Shaping a minibinder against a plasmid stabilisation system protein

The binder covers a patch of strands and adjoining loops on its target, a plasmid stabilisation system protein from Bacillota. This surface mixes hydrophobic side chains with polar and charged ones, many of them lysines and arginines.

Target sequence: MQLKLSKQAQKYLDSVDSNTRKKLYKALEQLSKLEGNIVKLKGTNNCYRYKIAHYRILFKWDKGDIMITVAEINTRTNIKY

Starting binder, 74 residues: SREELKARLEDLLNDTVALQFPVGDILDYVGRRIIKRAGDPDEARRRVERIQDSVRDIFNDIADAIEELIDELQ

Predicted structure:
């Protein structure tokens, strides 16, 4: 699978520290294989969320398409220490 | 029941996150047109991006709050 990153997703990746960026790139690699905590959003045709560690990744994917479009990468801010 | 409350919160989380997609799409489309028509496109881009970031943060805060409530019911 190929990933296309939105402007927001690229901006977010540029804004985080190098350790976080490495973790996010590993997560994106897993996502490109359709592996991990993927949840299809009910009521949508092709929208999904991917939950990893302290992050929520929102993406679109049409079945049969080789392209996954990452719409947003966000930090989950309510994680307890 | 606890299970019913969790199910309602999960549905709310789904709807919140699902709405982010069309909201983001509309803000992107409208923002591009505002920037294109602006006398100072760089300033317009900064203003549009601040609005987009603010909306994204609001959605993320709502989703985080819902997840926290779900965790409290665990």
């Amino acid at each position: 699978m190929q990933l296309k990153l939105s402007k927001q997703a690229q901006k977010y990746l540029d804004s985080v520290d190098s350790n976080t960026r490495k973790k996010l790139y590993k997560a994106l690699e897993q996502l490109s294989k359709l592996e991990g905590n993927i949840v299809k959003l009910k009521g949508t045709n092709n929208c999904y969320r991917y939950k990893i560690a302290h992050y929520r990744i929102l993406f679109k994917w049409d079945k049969g398409d080789i392209m996954i479009t990452v719409a947003e990468i966000n930090t989950r801010t309510n994680i307890k220490y | 029941s606890r299970e019913e409350l969790k199910a309602r919160l999960e549905d709310l989380l789904n709807d919140t996150v699902a709405l982010q997609f069309p909201v983001g799409d509309i803000l992107d489309y409208v923002g591009r047109r505002i920037i294109k028509r602006a006398g100072d496109p760089d300033e317009a881009r900064r203003r549009v991006e601040r609005i987009q970031d603010s909306v994204r943060d609001i959605f993320n805060d709502i989703a985080d709050a819902i997840e926290e409530l779900i965790d409290e019911l665990q």

Every structure here is computed, and every binding outcome is inferred from those models rather than measured. Each variant mutates the best binder so far, called the incumbent.

Do asparagine 14 to methionine, aspartate 61 to valine and glutamate 68 to asparagine together improve recognition of the target?

Prediction: No, recognition worsens sharply. Binder Asn14, in helix 1, normally lies against target Leu41 and Lys42 and hydrogen-bonds to the Lys42 backbone, while the other two positions make little contact. Methionine cannot supply that bond, a possible cause, but the variant yields no reliable complex to inspect.

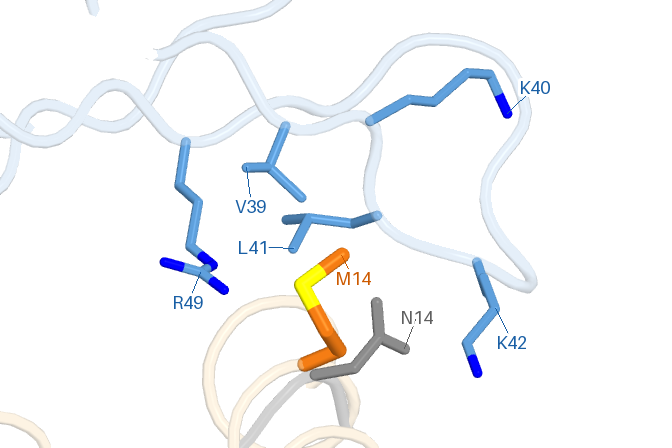
Asparagine 14 to methionine, overlaid on the incumbent, with the old side chain gray, the new orange, and target residues including Leu41 and Lys42 blue. These views use one predicted model apiece and draw its polar contacts as dashes; the text goes by what most predictions agree on, which may be fewer bonds.

Does valine 17 to leucine raise binding?

Prediction: It does. In helix 1, leucine keeps valine's contacts with target Leu41, Arg49 and Leu58 and also reaches target Arg56, so its extra carbon probably fills the site better. Binder Glu67 gains a salt bridge to target Arg49, while binder Gln20 loses its hydrogen bond to target Glu72. This variant becomes the incumbent.

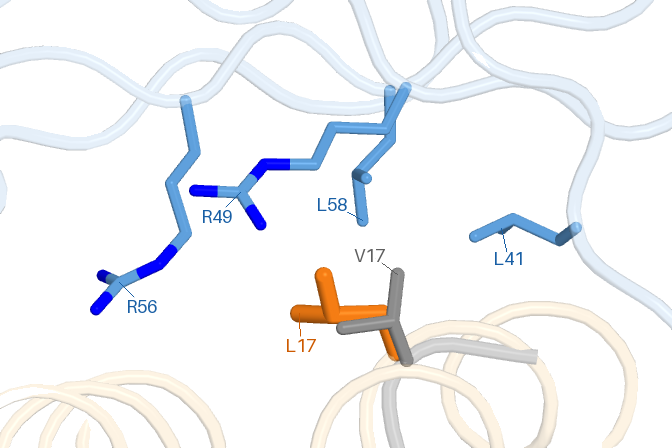
Valine 17 to leucine, with target Leu41, Arg49, Arg56 and Leu58.

Which way does binding move with lysine 36 to arginine?

Prediction: It stays about level. Neither positive side chain makes lasting target contact from this part of helix 1, and lysine stays.

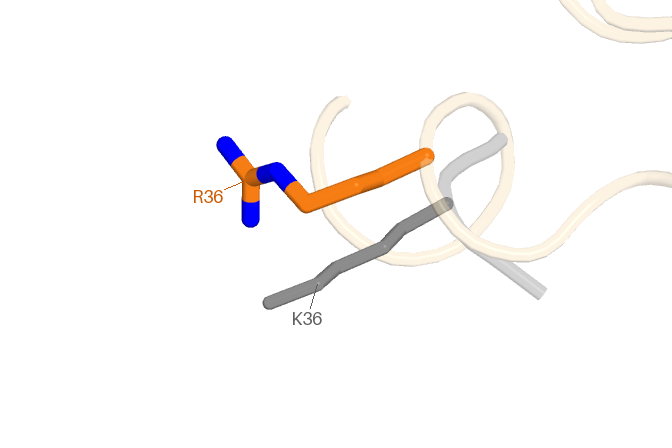
Lysine 36 to arginine, with no target residue nearby.

Does glutamate 67 to aspartate damage binding?

Prediction: It doesn't; binding is stable. The shorter acid in helix 2 keeps salt bridges to target Arg56 and Arg76 but loses the one to Arg49, which therefore seems dispensable. The incumbent keeps glutamate.

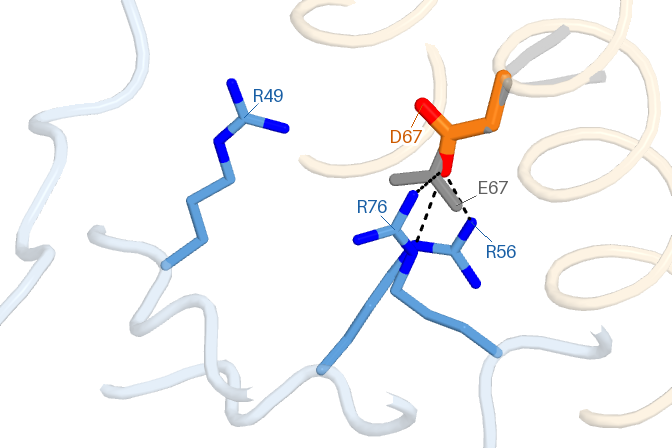
Glutamate 67 to aspartate, with target Arg49, Arg56 and Arg76.

Does phenylalanine 21 to arginine improve recognition?

Prediction: No, recognition becomes far worse. Binder Phe21, in helix 1, nestles among target Leu41, Cys47, Leu58, Phe59, Lys60 and Ala71. Arginine leaves no dependable binding mode, plausibly because it brings positive charge into a largely hydrophobic site beside a lysine.

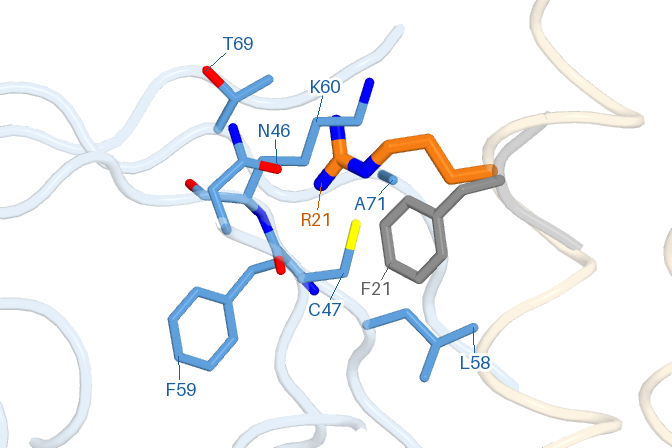
Phenylalanine 21 to arginine, overlaid on the incumbent, near target Cys47, Leu58, Phe59 and Lys60.

Do glutamine 20 to histidine, glycine 24 to methionine and aspartate 64 to asparagine raise binding?

Prediction: They do, greatly. In helix 2, Asn64 trades a salt bridge with target Arg56 for hydrogen bonds to target Arg56, Asn78 and the backbone of Thr75 and Thr77. An amide both donates and accepts hydrogen bonds, which may suit this loop. In helix 1, His20 keeps contact with target Leu58 and adds Glu72, which binder Met24 only brushes. The credit cannot be divided, and all three mutations carry forward.

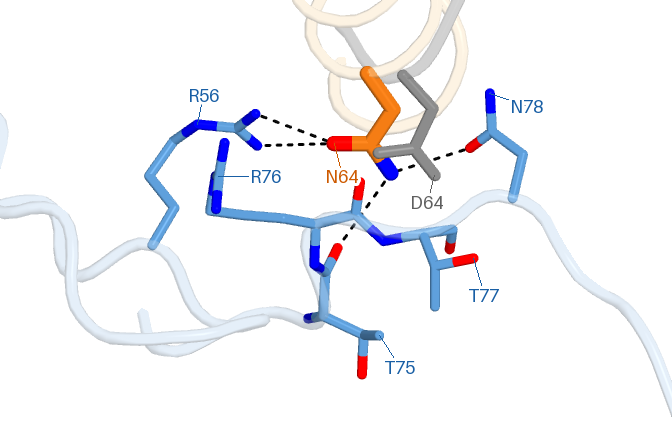
Aspartate 64 to asparagine, with target Arg56 and Thr75 through Asn78.

Where does binding go with leucine 17 to proline, aspartate 61 to phenylalanine and alanine 65 to leucine?

Prediction: Steeply downward. The binder can no longer be placed with confidence. Proline may distort helix 1 where leucine fitted against the target, and phenylalanine cannot reproduce the salt bridge from binder Asp61 to target Lys80. Binder Ala65 had only grazed target Asn78.

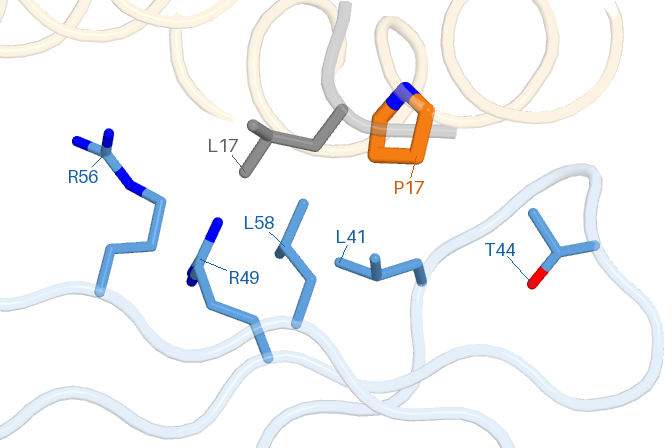
Leucine 17 to proline, with target Leu41, Arg49, Arg56 and Leu58.

Do leucine 17 to methionine, asparagine 60 to phenylalanine and glutamate 67 to aspartate damage binding?

Prediction: They do; binding suffers badly. Binder Met17 retains target Leu41 and Arg49 but loses Arg56 and Leu58. In helix 2, Phe60 rests on target Glu72 and Asn74 without the former hydrogen bond to Asn74. Binder Asp67 keeps both salt bridges and was neutral earlier, making the other mutations likelier causes.

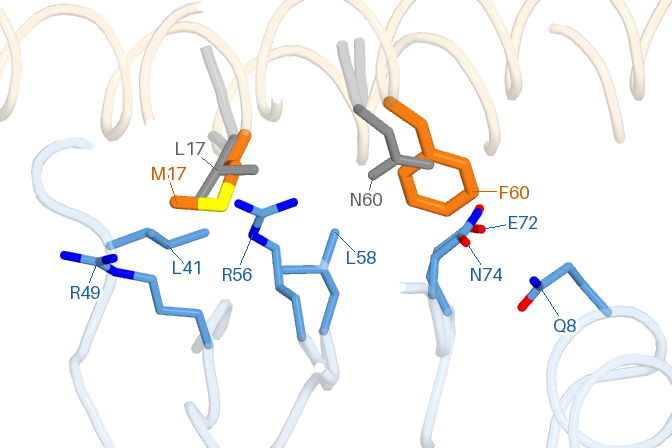
Leucine 17 to methionine and asparagine 60 to phenylalanine, with target Leu41, Leu58, Glu72 and Asn74.

Does phenylalanine 21 to tryptophan confer better recognition?

Prediction: No, recognition is much worse. Tryptophan touches the same target residues, but binder Leu17 and His20 lose target Leu58, and binder Arg45 approaches the like charge of target Lys7. The larger ring may shift how the binder sits.

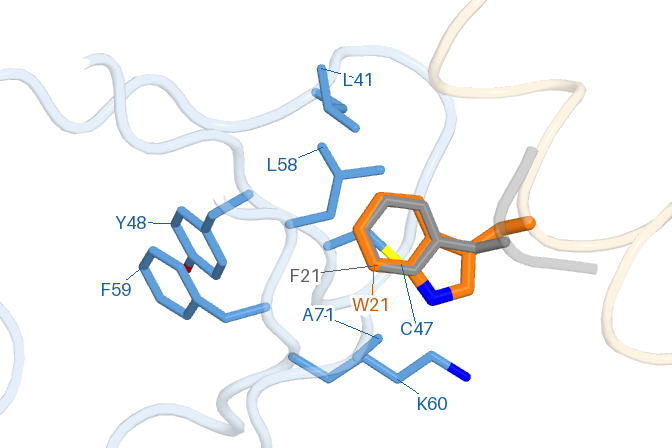
Phenylalanine 21 to tryptophan, with target Leu41, Cys47, Leu58 and Phe59.

Do leucine 17 to tryptophan, aspartate 61 to leucine and glutamate 67 to tryptophan raise binding?

Prediction: They don't; they lower it greatly. Binder Trp17 keeps leucine's partners, but removing the two acids costs salt bridges to target Lys80, Arg56 and Arg76, with binder Trp67 merely leaning on the last. Binder Asn64 also lets go of target Asn78. Both lost charge pairing and added bulk could contribute.

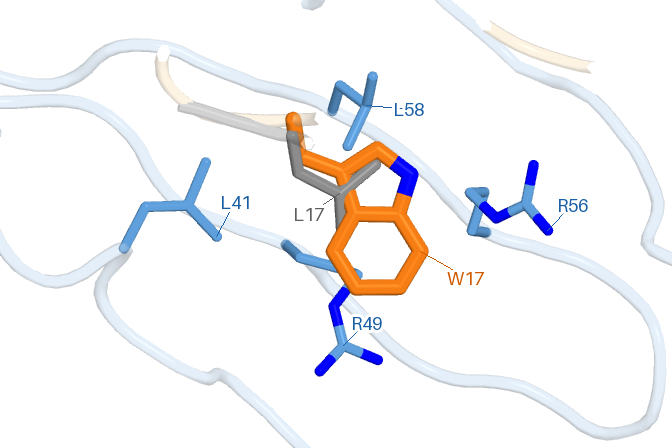
Leucine 17 to tryptophan, with target Leu41, Arg49, Arg56 and Leu58.

Which way does binding move with arginine 56 to tyrosine, aspartate 61 to lysine and glutamate 67 to threonine?

Prediction: Far downward. These helix 2 positions all lose salt bridges: the first to target Glu72, the second to Lys80, and the third to Arg56 and Arg76. Binder Tyr56 gains a hydrogen bond to the target Ile73 backbone, and salt bridges form elsewhere, but these apparently fail to compensate.

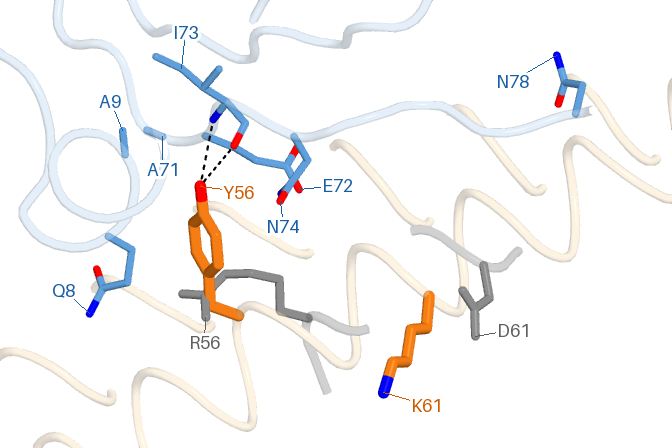
Arginine 56 to tyrosine and aspartate 61 to lysine, with target Gln8, Glu72, Ile73 and Asn78.

Do phenylalanine 21 to methionine, isoleucine 26 to threonine and isoleucine 51 to valine harm binding?

Prediction: They don't; binding holds about steady. Binder Met21 loses target Leu41 and Ala71 but keeps Cys47, Leu58, Phe59 and Lys60, suggesting that a flexible hydrophobic chain can stand in for the ring. The other positions have no lasting target contact before or after. The incumbent stands.

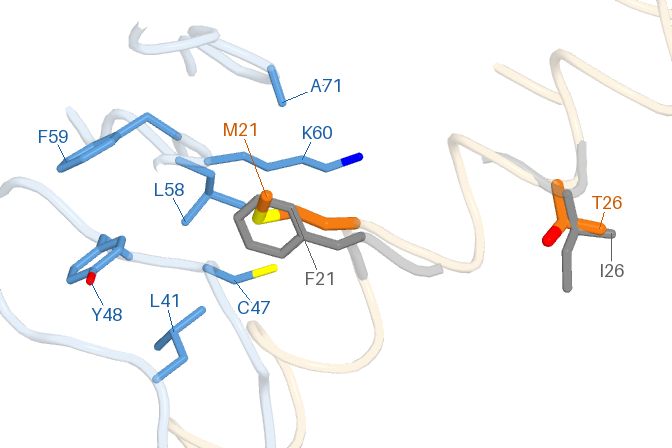
Phenylalanine 21 to methionine and isoleucine 26 to threonine, with target Cys47, Leu58, Phe59 and Lys60.

Do leucine 17 to phenylalanine, arginine 56 to histidine and glutamate 67 to methionine improve recognition?

Prediction: No, it deteriorates severely. No trustworthy complex emerges, so the new contacts are unknown. The ring may crowd leucine's site, while the other mutations probably sacrifice salt bridges to target Glu72, Arg56 and Arg76.

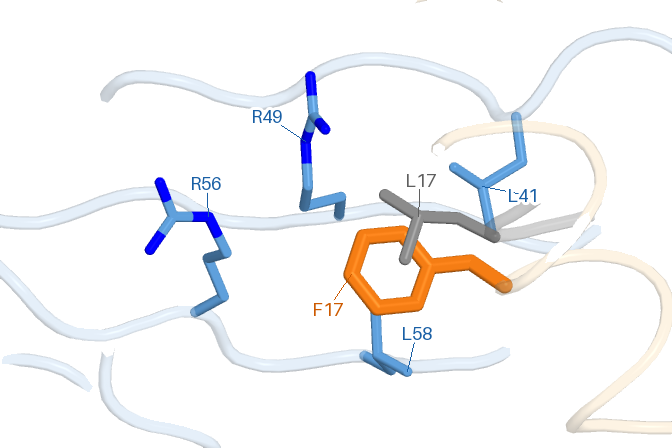
Leucine 17 to phenylalanine, with target Leu41, Arg49, Arg56 and Leu58.

Does glutamate 43 to aspartate raise binding?

Prediction: It doesn't; binding is essentially flat. This helix 2 position keeps its charge and has no steady hold on the target either way. Glutamate stays.

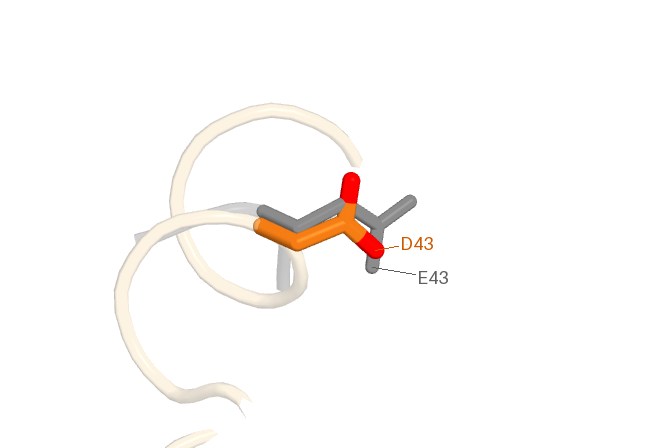
Glutamate 43 to aspartate, with no target residue nearby.

In which direction does aspartate 61 to glycine move binding?

Prediction: Upward. Glycine preserves the backbone hydrogen bond to target Asn78 but gives up the salt bridge to Lys80. Binder His20 also loses target Leu58, and binder Asn60 its hydrogen bond to target Asn74. These contacts do not explain the gain, though they caution against blaming earlier declines on the same losses. This variant becomes the incumbent.

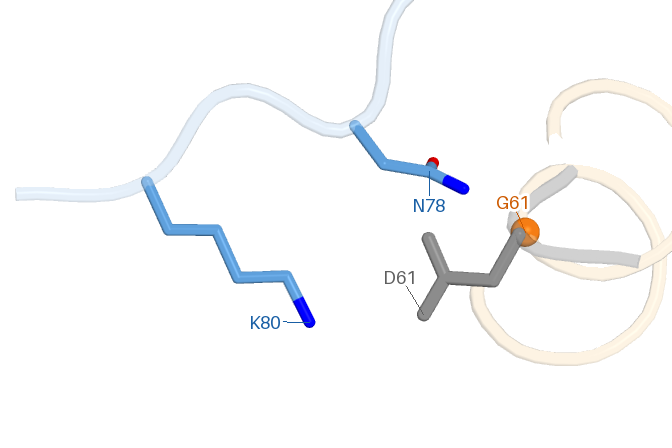
Aspartate 61 to glycine, with target Asn78 and Lys80.

Do alanine 18 to aspartate, arginine 56 to valine and glutamate 67 to tryptophan damage binding?

Prediction: They do, severely. The model finds no convincing placement. Valine and tryptophan cannot form the old salt bridges to target Glu72, Arg56 and Arg76, and aspartate adds charge where alanine skimmed target Leu41. Any of these could matter.

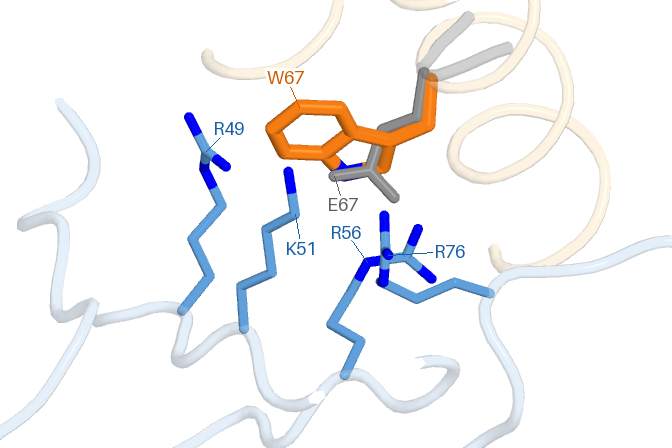
Glutamate 67 to tryptophan, overlaid on the incumbent, near target Arg49, Lys51, Arg56 and Arg76.

Does asparagine 14 to glutamine improve recognition?

Prediction: No, recognition worsens greatly. Glutamine still hydrogen-bonds to the target Lys42 backbone but no longer lies snugly against Leu41 and Lys42. The bond alone appears insufficient, and the shorter amide probably fits more closely.

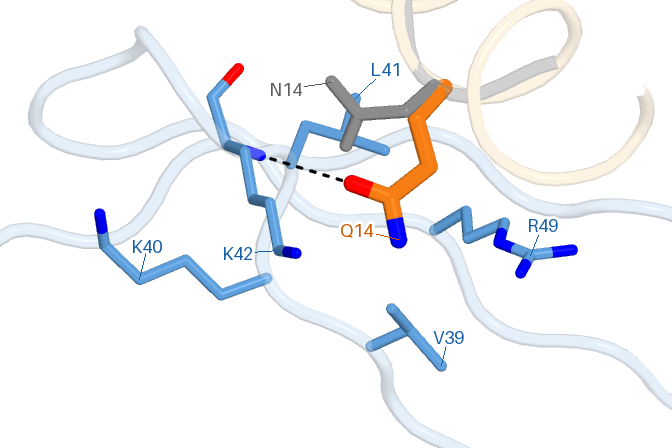
Asparagine 14 to glutamine, with target Leu41 and Lys42.

Do histidine 20 to proline, isoleucine 26 to threonine and asparagine 64 to aspartate raise binding?

Prediction: They don't; it falls sharply. Binder Pro20 loses histidine's hydrogen bond to target Glu72 and may bend helix 1, where Asn14 loses target Lys42. Binder Asp64 regains the salt bridge to target Arg56 and bonds to Thr77, but loses hydrogen bonds to Thr75 and Asn78. Binder position 26 remains without steady contact.

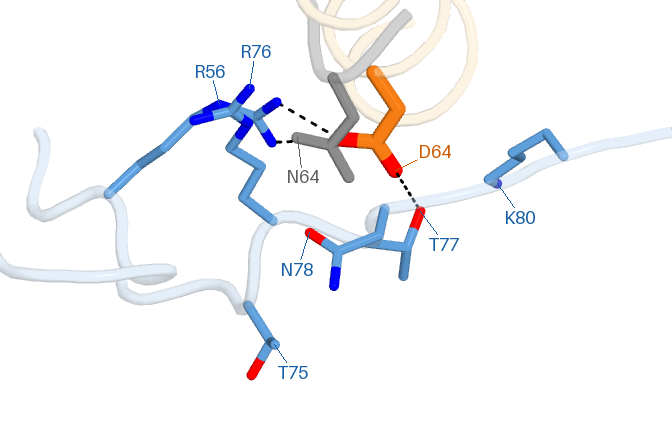
Asparagine 64 to aspartate, with target Arg56 and Thr75 through Asn78.

The best design overall combines valine 17 to leucine, glutamine 20 to histidine, glycine 24 to methionine, aspartate 61 to glycine and aspartate 64 to asparagine. Its interface is modelled confidently, and it is predicted to bind far better than the starting binder.

Final sequence: SREELKARLEDLLNDTLALHFPVMDILDYVGRRIIKRAGDPDEARRRVERIQDSVRDIFNGIANAIEELIDELQ

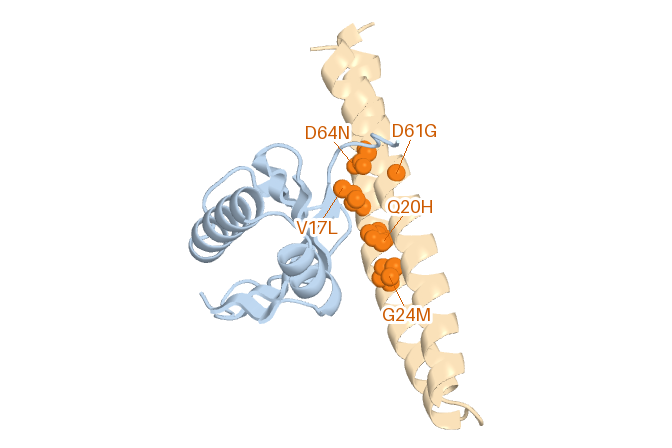
The final complex, with the target pale blue, the binder pale orange and side chains that differ from the start as orange spheres.

On binder helix 1, the predictions favor carefully sized hydrophobic residues over target Leu41 and Leu58: leucine at 17 and phenylalanine at 21, where methionine also seems tolerated. Beside them, they favor a short amide at 14 against target Lys42.

On helix 2, they favor asparagine at 64 against the target loop from Thr75 to Asn78, though its benefit appears only together with binder His20 and Met24. Glycine is preferred to aspartate at 61. Arginine at 56 facing target Glu72, and an acid at 67 facing target Arg56 and Arg76, look worth keeping, although these charges are removed only in combined variants.

The predictions argue against arginine or tryptophan at binder position 21 and a longer side chain at 14. Less directly, they discourage aromatic rings at 17 and proline along the binding stretch of helix 1.